Minibinder variants against a nitrate reductase chaperone

The target is the nitrate reductase molybdenum cofactor assembly chaperone from Negativicutes.

Target sequence: MPRGVLLMETNRIQTPLLLTSYLFEYPSADWWEGVPTHAAAVVDVERPQSREVFEEFFGYIGETERQEFEDAYVRAFDFSQNTNLYLTTHNRTDFGKQSEEMLRYKQLFLDAGYDLERELPDYLPALLELAAAVPERTSLHILHEIQPKLELLRDRLIEAKLPYAFLLDVVLTEASALEGRTA

Starting binder sequence: MTREERINKVFEENEEEVLKSFDLEYYEQYIKLANELPPESGKEPPKSPLTEEQIERIREEQKKRK

Modelled complex:
């Protein structure tokens, strides 16, 4: 534990956001090493419907040959730009709008006091990690800012029949449920 | 295997499909945007996981599509 747990605002959707961020990252050797730890964290997901999605996704990981899982990742997120993880790319016909969105997303990180290391600010796993690291109200603000892109990406993942779509359903429903309790 | 290594492997094993389906226009637009963002703390802009040679092969193949 870092210098004791400060009396800070809890973020009740932190765990599903962190799990989703992890599951959208490239399955490198270090990622594979982390699977048991992240799978164990699923018990901390409060909503049963969300927990079931994570359980099924980790089951899919365990049932899929490692090289096939890695190939599928690259095909989905590096070669099919319809399902690209860099959220502003979905404004393909309007470069100026894309530039404005990119700067807006960068501001989300700056306002929270975070510095991006190697990723552009529209990278989905980075945005989810940010949303998990901030208080609930700020987390909801971030998720609302990117919500149109999350919905578009989810729909495209569904059309492509990719199981990652269910992970975005988790993010959207967790945010909606949390907002219903705090609004 | 690193993401870049996997991308290269998938490209080579599925060359015909990749050359036809890769959306080069969106890729080039995104790289241009990434290079125009203000650098953060002296960091280099993000690099493409595809090589220049792979991009040129995609560009040449897609000029044939009409």
């Amino acid at each position: 534990m870092p210098r004791g747990v400060l009396l800070m605002e809890t973020n009740r959707i932190q765990t599903p956001l962190l799990l989703t961020s992890y599951l959208f990252e490239y399955p490198s050797a270090d990622w594979w090493e982390g699977v048991p730890t992240h799978a164990a964290a699923v018990v901390d997901v409060e909503r049963p419907q969300s927990r079931e999605v994570f359980e099924e996704f980790f089951g899919y990981i365990g049932e899929t040959e490692r090289q096939e899982f890695e190939d599928a990742y690259v095909r989905a997120f590096d070669f099919s730009q319809n399902t690209n993880l860099y959220l502003t790319t979905h404004n393909r016909t309007d470069f100026g709008k894309q530039s404005e969105e990119m700067l807006r997303y960068k501001q989300l990180f700056l306002d929270a006091g975070y510095d991006l290391e190697r990723e552009l600010p529209d990278y989905l796993p980075a945005l989810l990690e940010l949303a998990a690291a901030v208080p609930e109200r700020t987390s909801l603000h971030i998720l609302h800012e990117i919500q149109p892109k999350l919905e578009l990406l989810r729909d495209r993942l569904i059309e492509a029949k990719l199981p990652y779509a269910f992970l975005l359903d988790v993010v959207l429903t967790e945010a909606s449920a949390l907002e219903g309790r705090t609004a | 295997m690193t993401r870049e290594e996997r991308i290269n492997k998938v490209f080579e094993e599925n060359e015909e499909e990749v050359l036809k389906s890769f959306d080069l226009e969106y890729y080039e637009q995104y790289i241009k945007l990434a290079n125009e963002l203000p650098p953060e703390s002296g960091k280099e802009p993000p690099k493409s996981p595809l090589t220049e040679e792979q991009i040129e092969r995609i560009r040449e193949e897609q000029k044939k599509r009409k």

Every structure and binding effect described here is computed, not measured.

1. I7V leaves predicted affinity about level with the starting design, the first reference. In helix 1 of the binder, I7 lies against target V74, D78 and F79, and valine reaches all three with one carbon fewer. Elsewhere, binder L33 loses contact with target F95, and binder E40 with target K106, at no evident net cost. The mutation is not kept.

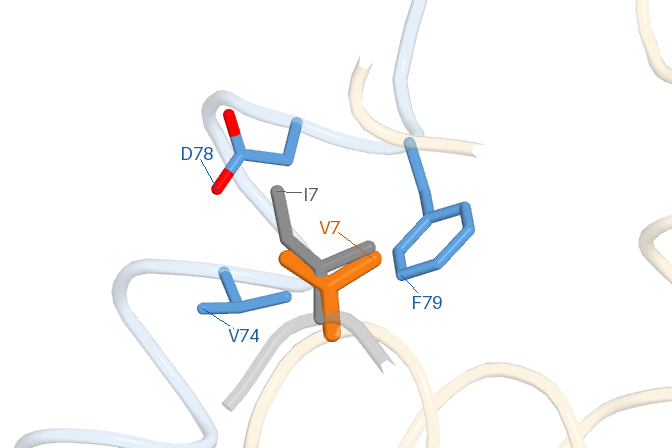
I7V with target V74, D78 and F79, showing the old side chain in gray, the new one in orange and target residues in blue. These views use one predicted model apiece and draw its polar contacts as dashes; the text counts only contacts that most of the models share.

2. R6K+P46F is predicted to improve binding and becomes the reference. In helix 1, lysine keeps the arginine's salt bridges to target E70 and D71 and its contacts with target Y26 and V74, and adds a hydrogen bond to target Q67. At loop position 46, phenylalanine meets target L120 as proline does, but offers more nonpolar surface. Either change could help, and this variant does not separate them.

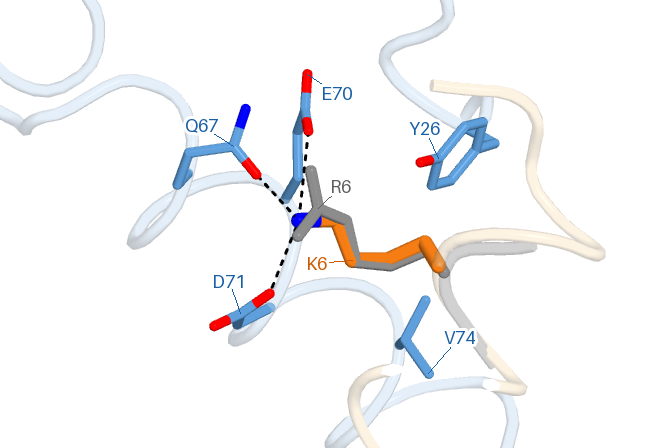
R6K with target Y26, Q67, E70, D71 and V74.

3. V18I scores above the reference and is carried forward. This helix 1 position touches target F79 both before and after. Isoleucine keeps valine's branched shape and adds a carbon, so it may fill the space beside the aromatic ring more completely.

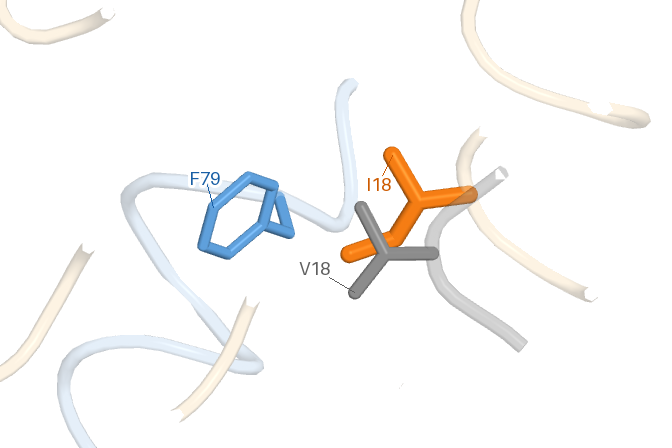
V18I beside target F79.

4. With Y27H, predicted affinity is essentially unchanged, and the reference stays. Tyrosine and histidine at this helix 2 position both only graze target Q81. The hydrogen bond from binder Q29 to target Q98 disappears, as does the contact of binder L33 with target M102, but neither loss shows in the outcome.

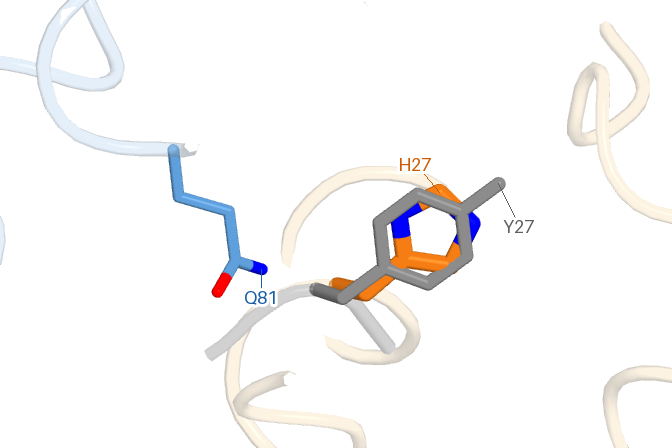
Y27H near target Q81.

5. I18V+Y30I is predicted to bind far worse and is dropped. The variant cannot be placed reliably on the target, so its contacts are unknown. In the reference, binder Y30 extends from helix 2 among target Y86, T89, M102 and L120 and hydrogen bonds to target D122. Isoleucine has neither the ring's reach nor its hydroxyl, a plausible source of damage. However, I18V also undoes the gain of variant 3 beside target F79, so the loss cannot be assigned to Y30I alone.

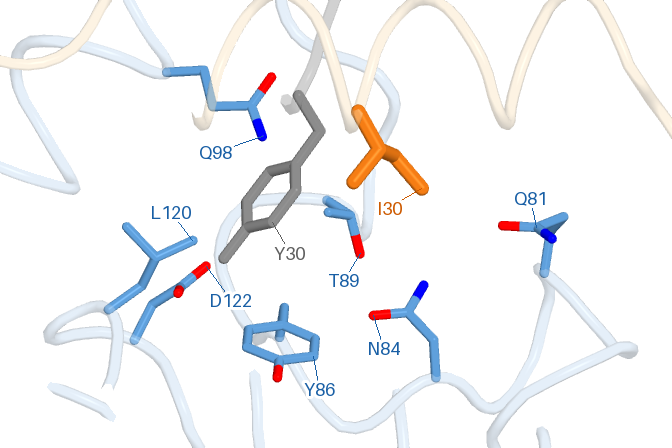
Y30I with target Q81, N84, Y86, T89, Q98, L120 and D122.

6. T2F+F22N scores far below the reference. Both positions lie in binder loops. The backbone hydrogen bond from T2 to target Y26 is lost, and F2 hardly reaches that residue. F22 rests against target F79 and Q81, whereas N22 makes only a hydrogen bond to the F79 backbone. Binder Y26 and Q29 also lose their hydrogen bonds to the target's T89 backbone and Q98, respectively. Removing aromatic cover from F79 may be costly, though the two mutations are not tested apart.

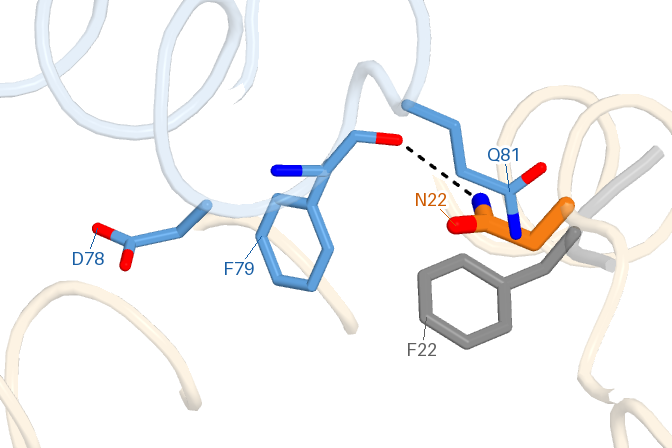
F22N with target D78, F79 and Q81.

7. L50A is expected to be a weaker binder, so leucine stays. From its loop, L50 leans on target F79, which alanine scarcely reaches. Binder V10 and P49 gain contacts with target R75 and D78, while binder M1, T2 and K6 lose their interactions with target Y26. The shorter side chain probably leaves F79 less well covered, and the changes at the binder's N-terminus may add to the cost.

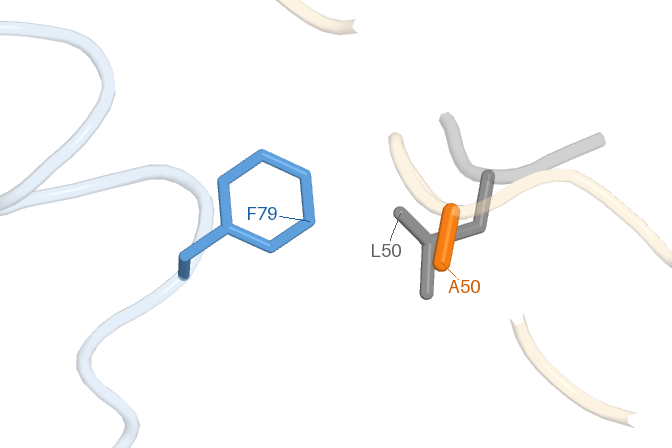
L50A beside target F79.

8. L33I is predicted to bind about as well as the reference and is not adopted. Both isomers project from helix 2 against target F95, Q98, S99 and M102. This patch appears to accept either branching pattern in a nonpolar side chain of this size.

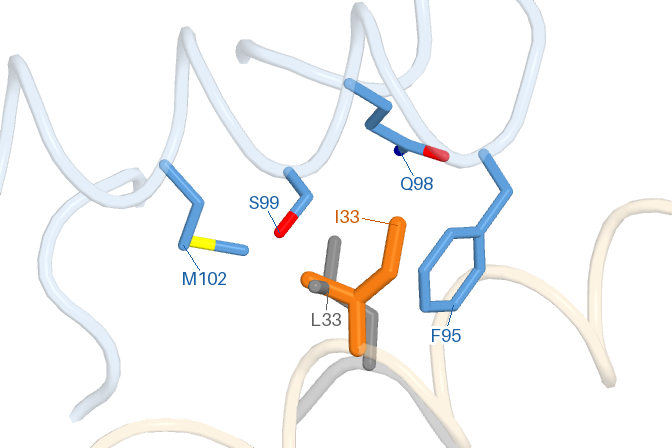
L33I with target F95, Q98, S99 and M102.

9. For F11I, predicted affinity is lower, and the reference is unchanged. Isoleucine in helix 1 still touches target F79, but binder K9 loses its salt bridge to target D71, and binder V10 and F22 lose contact with target V74 and Q81, respectively. The larger, flat phenylalanine may help seat the surrounding binder residues as well as meeting F79 itself.

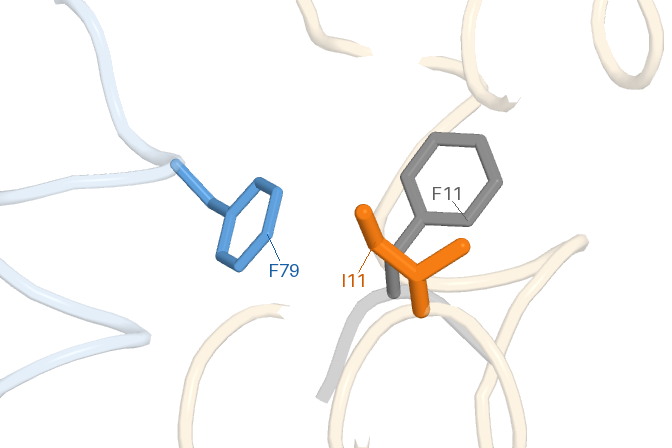
F11I beside target F79.

10. Y26N, in the binder's helix 2, is predicted to bind better and becomes the reference. Asparagine gives up the tyrosine's packing against target T89 but keeps the hydrogen bond to its backbone and the contact with target R92, and adds a hydrogen bond to target Q81. A small amide seems to suit this polar patch. Elsewhere, binder F46 gains contact with target Y86, binder D23 trades a backbone hydrogen bond to Q81 for simple contact, and binder L37 no longer meets target M102 and L103.

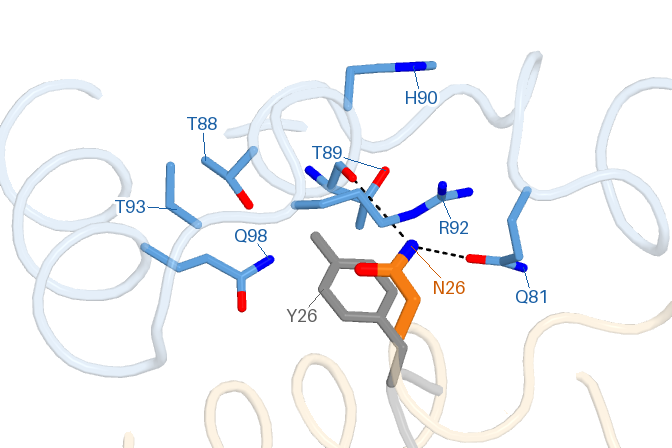
Binder Y26N with target Q81, T88, T89, H90, R92, T93 and Q98.

11. D23E+N26Y is predicted to impair binding and is not kept. At loop position 23, glutamate preserves the aspartate's contact with target Q81 and salt bridge to target R92. The restored tyrosine touches R92 but makes neither of the asparagine's hydrogen bonds, while binder L37 regains target M102. Given variant 10, the reversal at position 26 is the likelier cause, although a contribution from D23E remains possible.

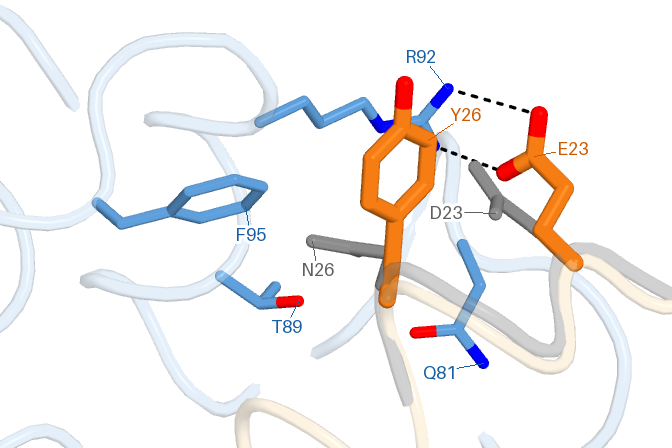
Binder D23E+N26Y with target Q81, T89, R92 and F95.

12. I7V, made on the current reference, gives a higher predicted affinity and is carried forward. Valine again meets the same target residues as isoleucine, V74, D78 and F79, and the only other difference is that binder A34 loses contact with target L120. These contacts do not explain the gain. Since the same mutation is neutral in variant 1, its effect may depend on those adopted in between.

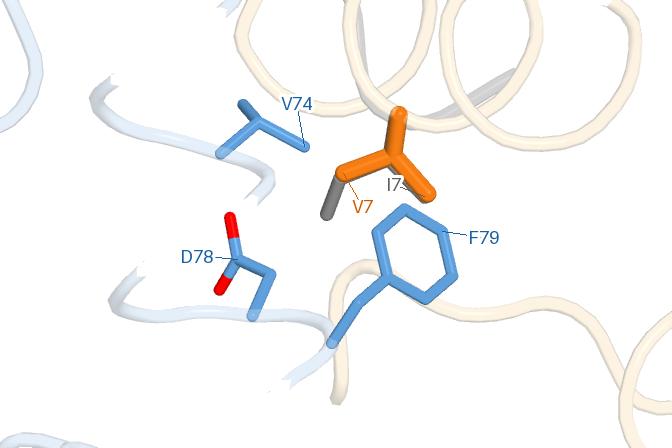
I7V with target V74, D78 and F79.

13. L33F+E40K scores below the reference. Phenylalanine keeps the leucine's partners, target F95, Q98, S99 and M102. In the loop, E40K removes a negative charge close to target D115, which should in principle help, but the lysine finds no lasting partner. Binder N26 now touches target Q81 without hydrogen bonding to it. The bulkier ring might shift helix 2 enough to break that bond, but neither mutation is isolated here.

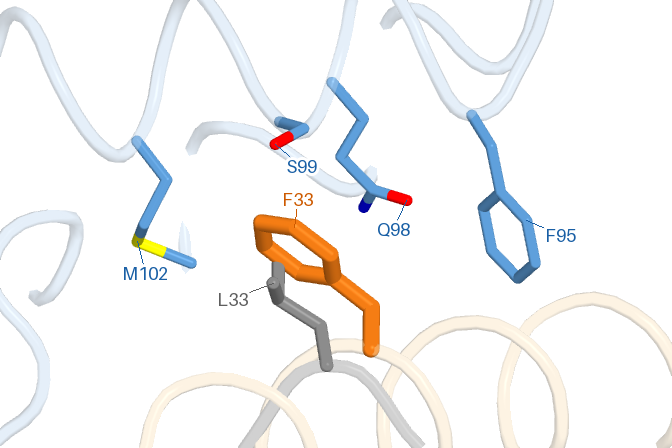
L33F with target F95, Q98, S99 and M102.

14. L50F makes little difference to predicted binding, and the reference keeps leucine. The ring maintains contact with target F79 and also reaches target D78. Taken with L50A, this suggests that the loop needs a side chain large enough to meet F79 and gains little from further bulk.

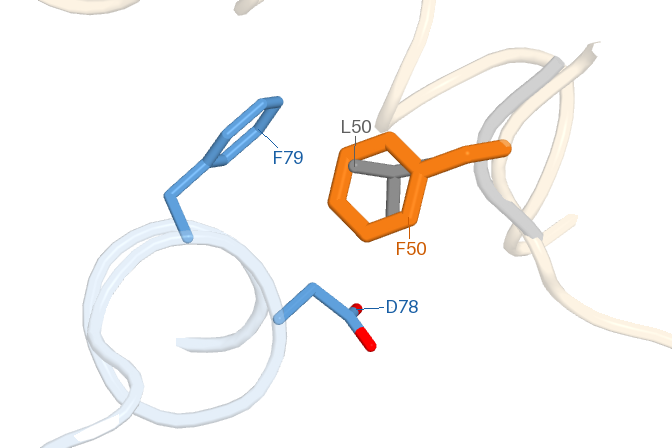
L50F with target D78 and F79.

15. N26F is expected to be a much weaker binder and is discarded. Phenylalanine lies against target Q81 and R92 but cannot form the asparagine's hydrogen bond to Q81, and binder Q29 loses its bond to the backbone of target T93. New contacts from binder A34 to target L120, and from binder L37 to target L103 and P121, do not compensate. Position 26 appears to reward hydrogen bonding, which fits asparagine faring best and tyrosine, with its hydroxyl, costing less than phenylalanine.

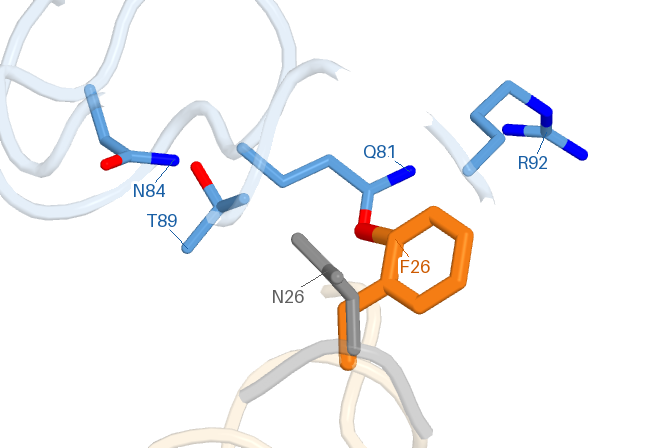
Binder N26F with target Q81, N84, T89 and R92.

16. With I18F, predicted affinity is far lower, so isoleucine stays. Contact with target F79 persists, binder A34 gains target L120, and new hydrogen bonds join the backbone of binder P38 to target K106 and binder K43 to the backbone of target L116. Nothing in these contacts accounts for the drop. One possibility is a narrow steric preference, with valine too small for the space and phenylalanine too bulky.

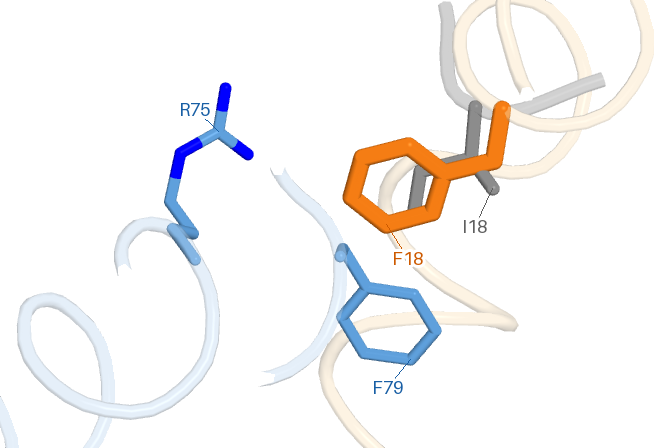
I18F with target R75 and F79.

17. Y27H, made on the current reference, is predicted to bind worse and is not kept. Either ring still only brushes target Q81. Binder N26 loses contact with target R92, while binder V10, F22 and A34 gain contacts with target R75, Q81 and L120, respectively. Because the mutation is neutral in variant 4, where its neighbor is tyrosine, Y27 may matter indirectly by helping to position N26.

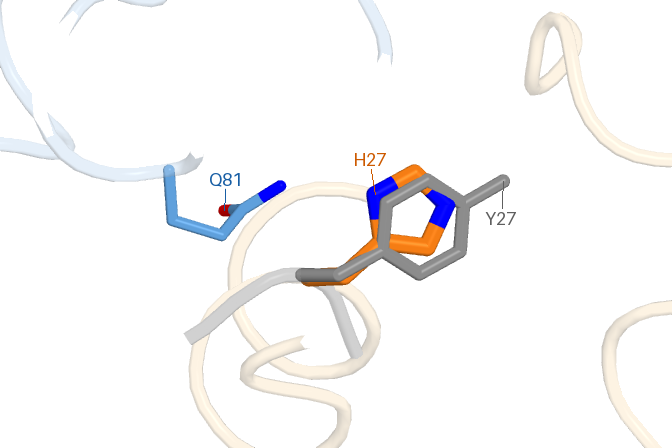
Y27H near target Q81.

The best design overall is variant 12, which carries R6K+I7V+V18I+Y26N+P46F. It is predicted to bind far better than the starting design, and its interface is modelled with confidence.

Final binder sequence: MTREEKVNKVFEENEEEILKSFDLENYEQYIKLANELPPESGKEPFKSPLTEEQIERIREEQKKRK

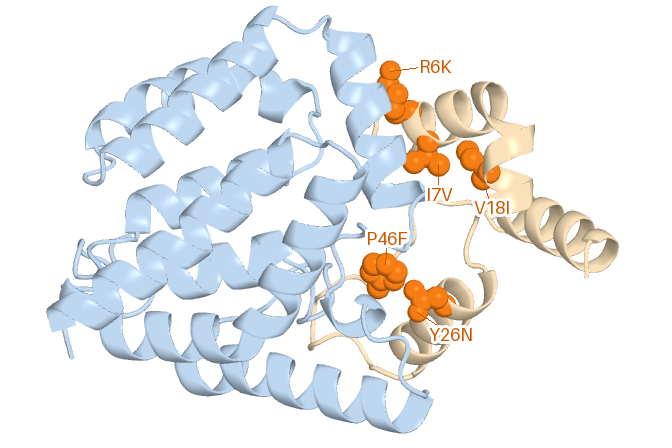
The whole final complex, with the target in pale blue, the binder in pale orange and the side chains that differ from the start as orange spheres.

The predictions favor a binder that surrounds target F79 with fitted nonpolar side chains, here V7, V10, F11, I18, F22 and L50. Size appears to matter position by position: isoleucine is preferred to valine and phenylalanine at 18, phenylalanine to isoleucine at 11, and leucine or phenylalanine to alanine at 50. Valine at 7 matches or exceeds isoleucine, depending on the rest of the sequence. Beside this cluster, basic binder residues R3, K6 and K9 pair with the acidic surface formed by target E70, D71 and D78.

On helix 2, the favored design offers target Q81 a small hydrogen-bonding side chain at 26. It keeps tyrosine at 30, reaching target Y86, L120 and D122, and accepts leucine or isoleucine at 33 against target F95 and M102. Binder F46 also covers Y86 and L120, though its benefit is seen only together with K6.

The predictions argue against aromatic residues at binder positions 18 and 26, against shrinking 11 or 50, and against histidine at 27 alongside N26. Binder T2, F22 and Y30 are also best retained, with the caveat that the large losses on replacing them come from paired mutations.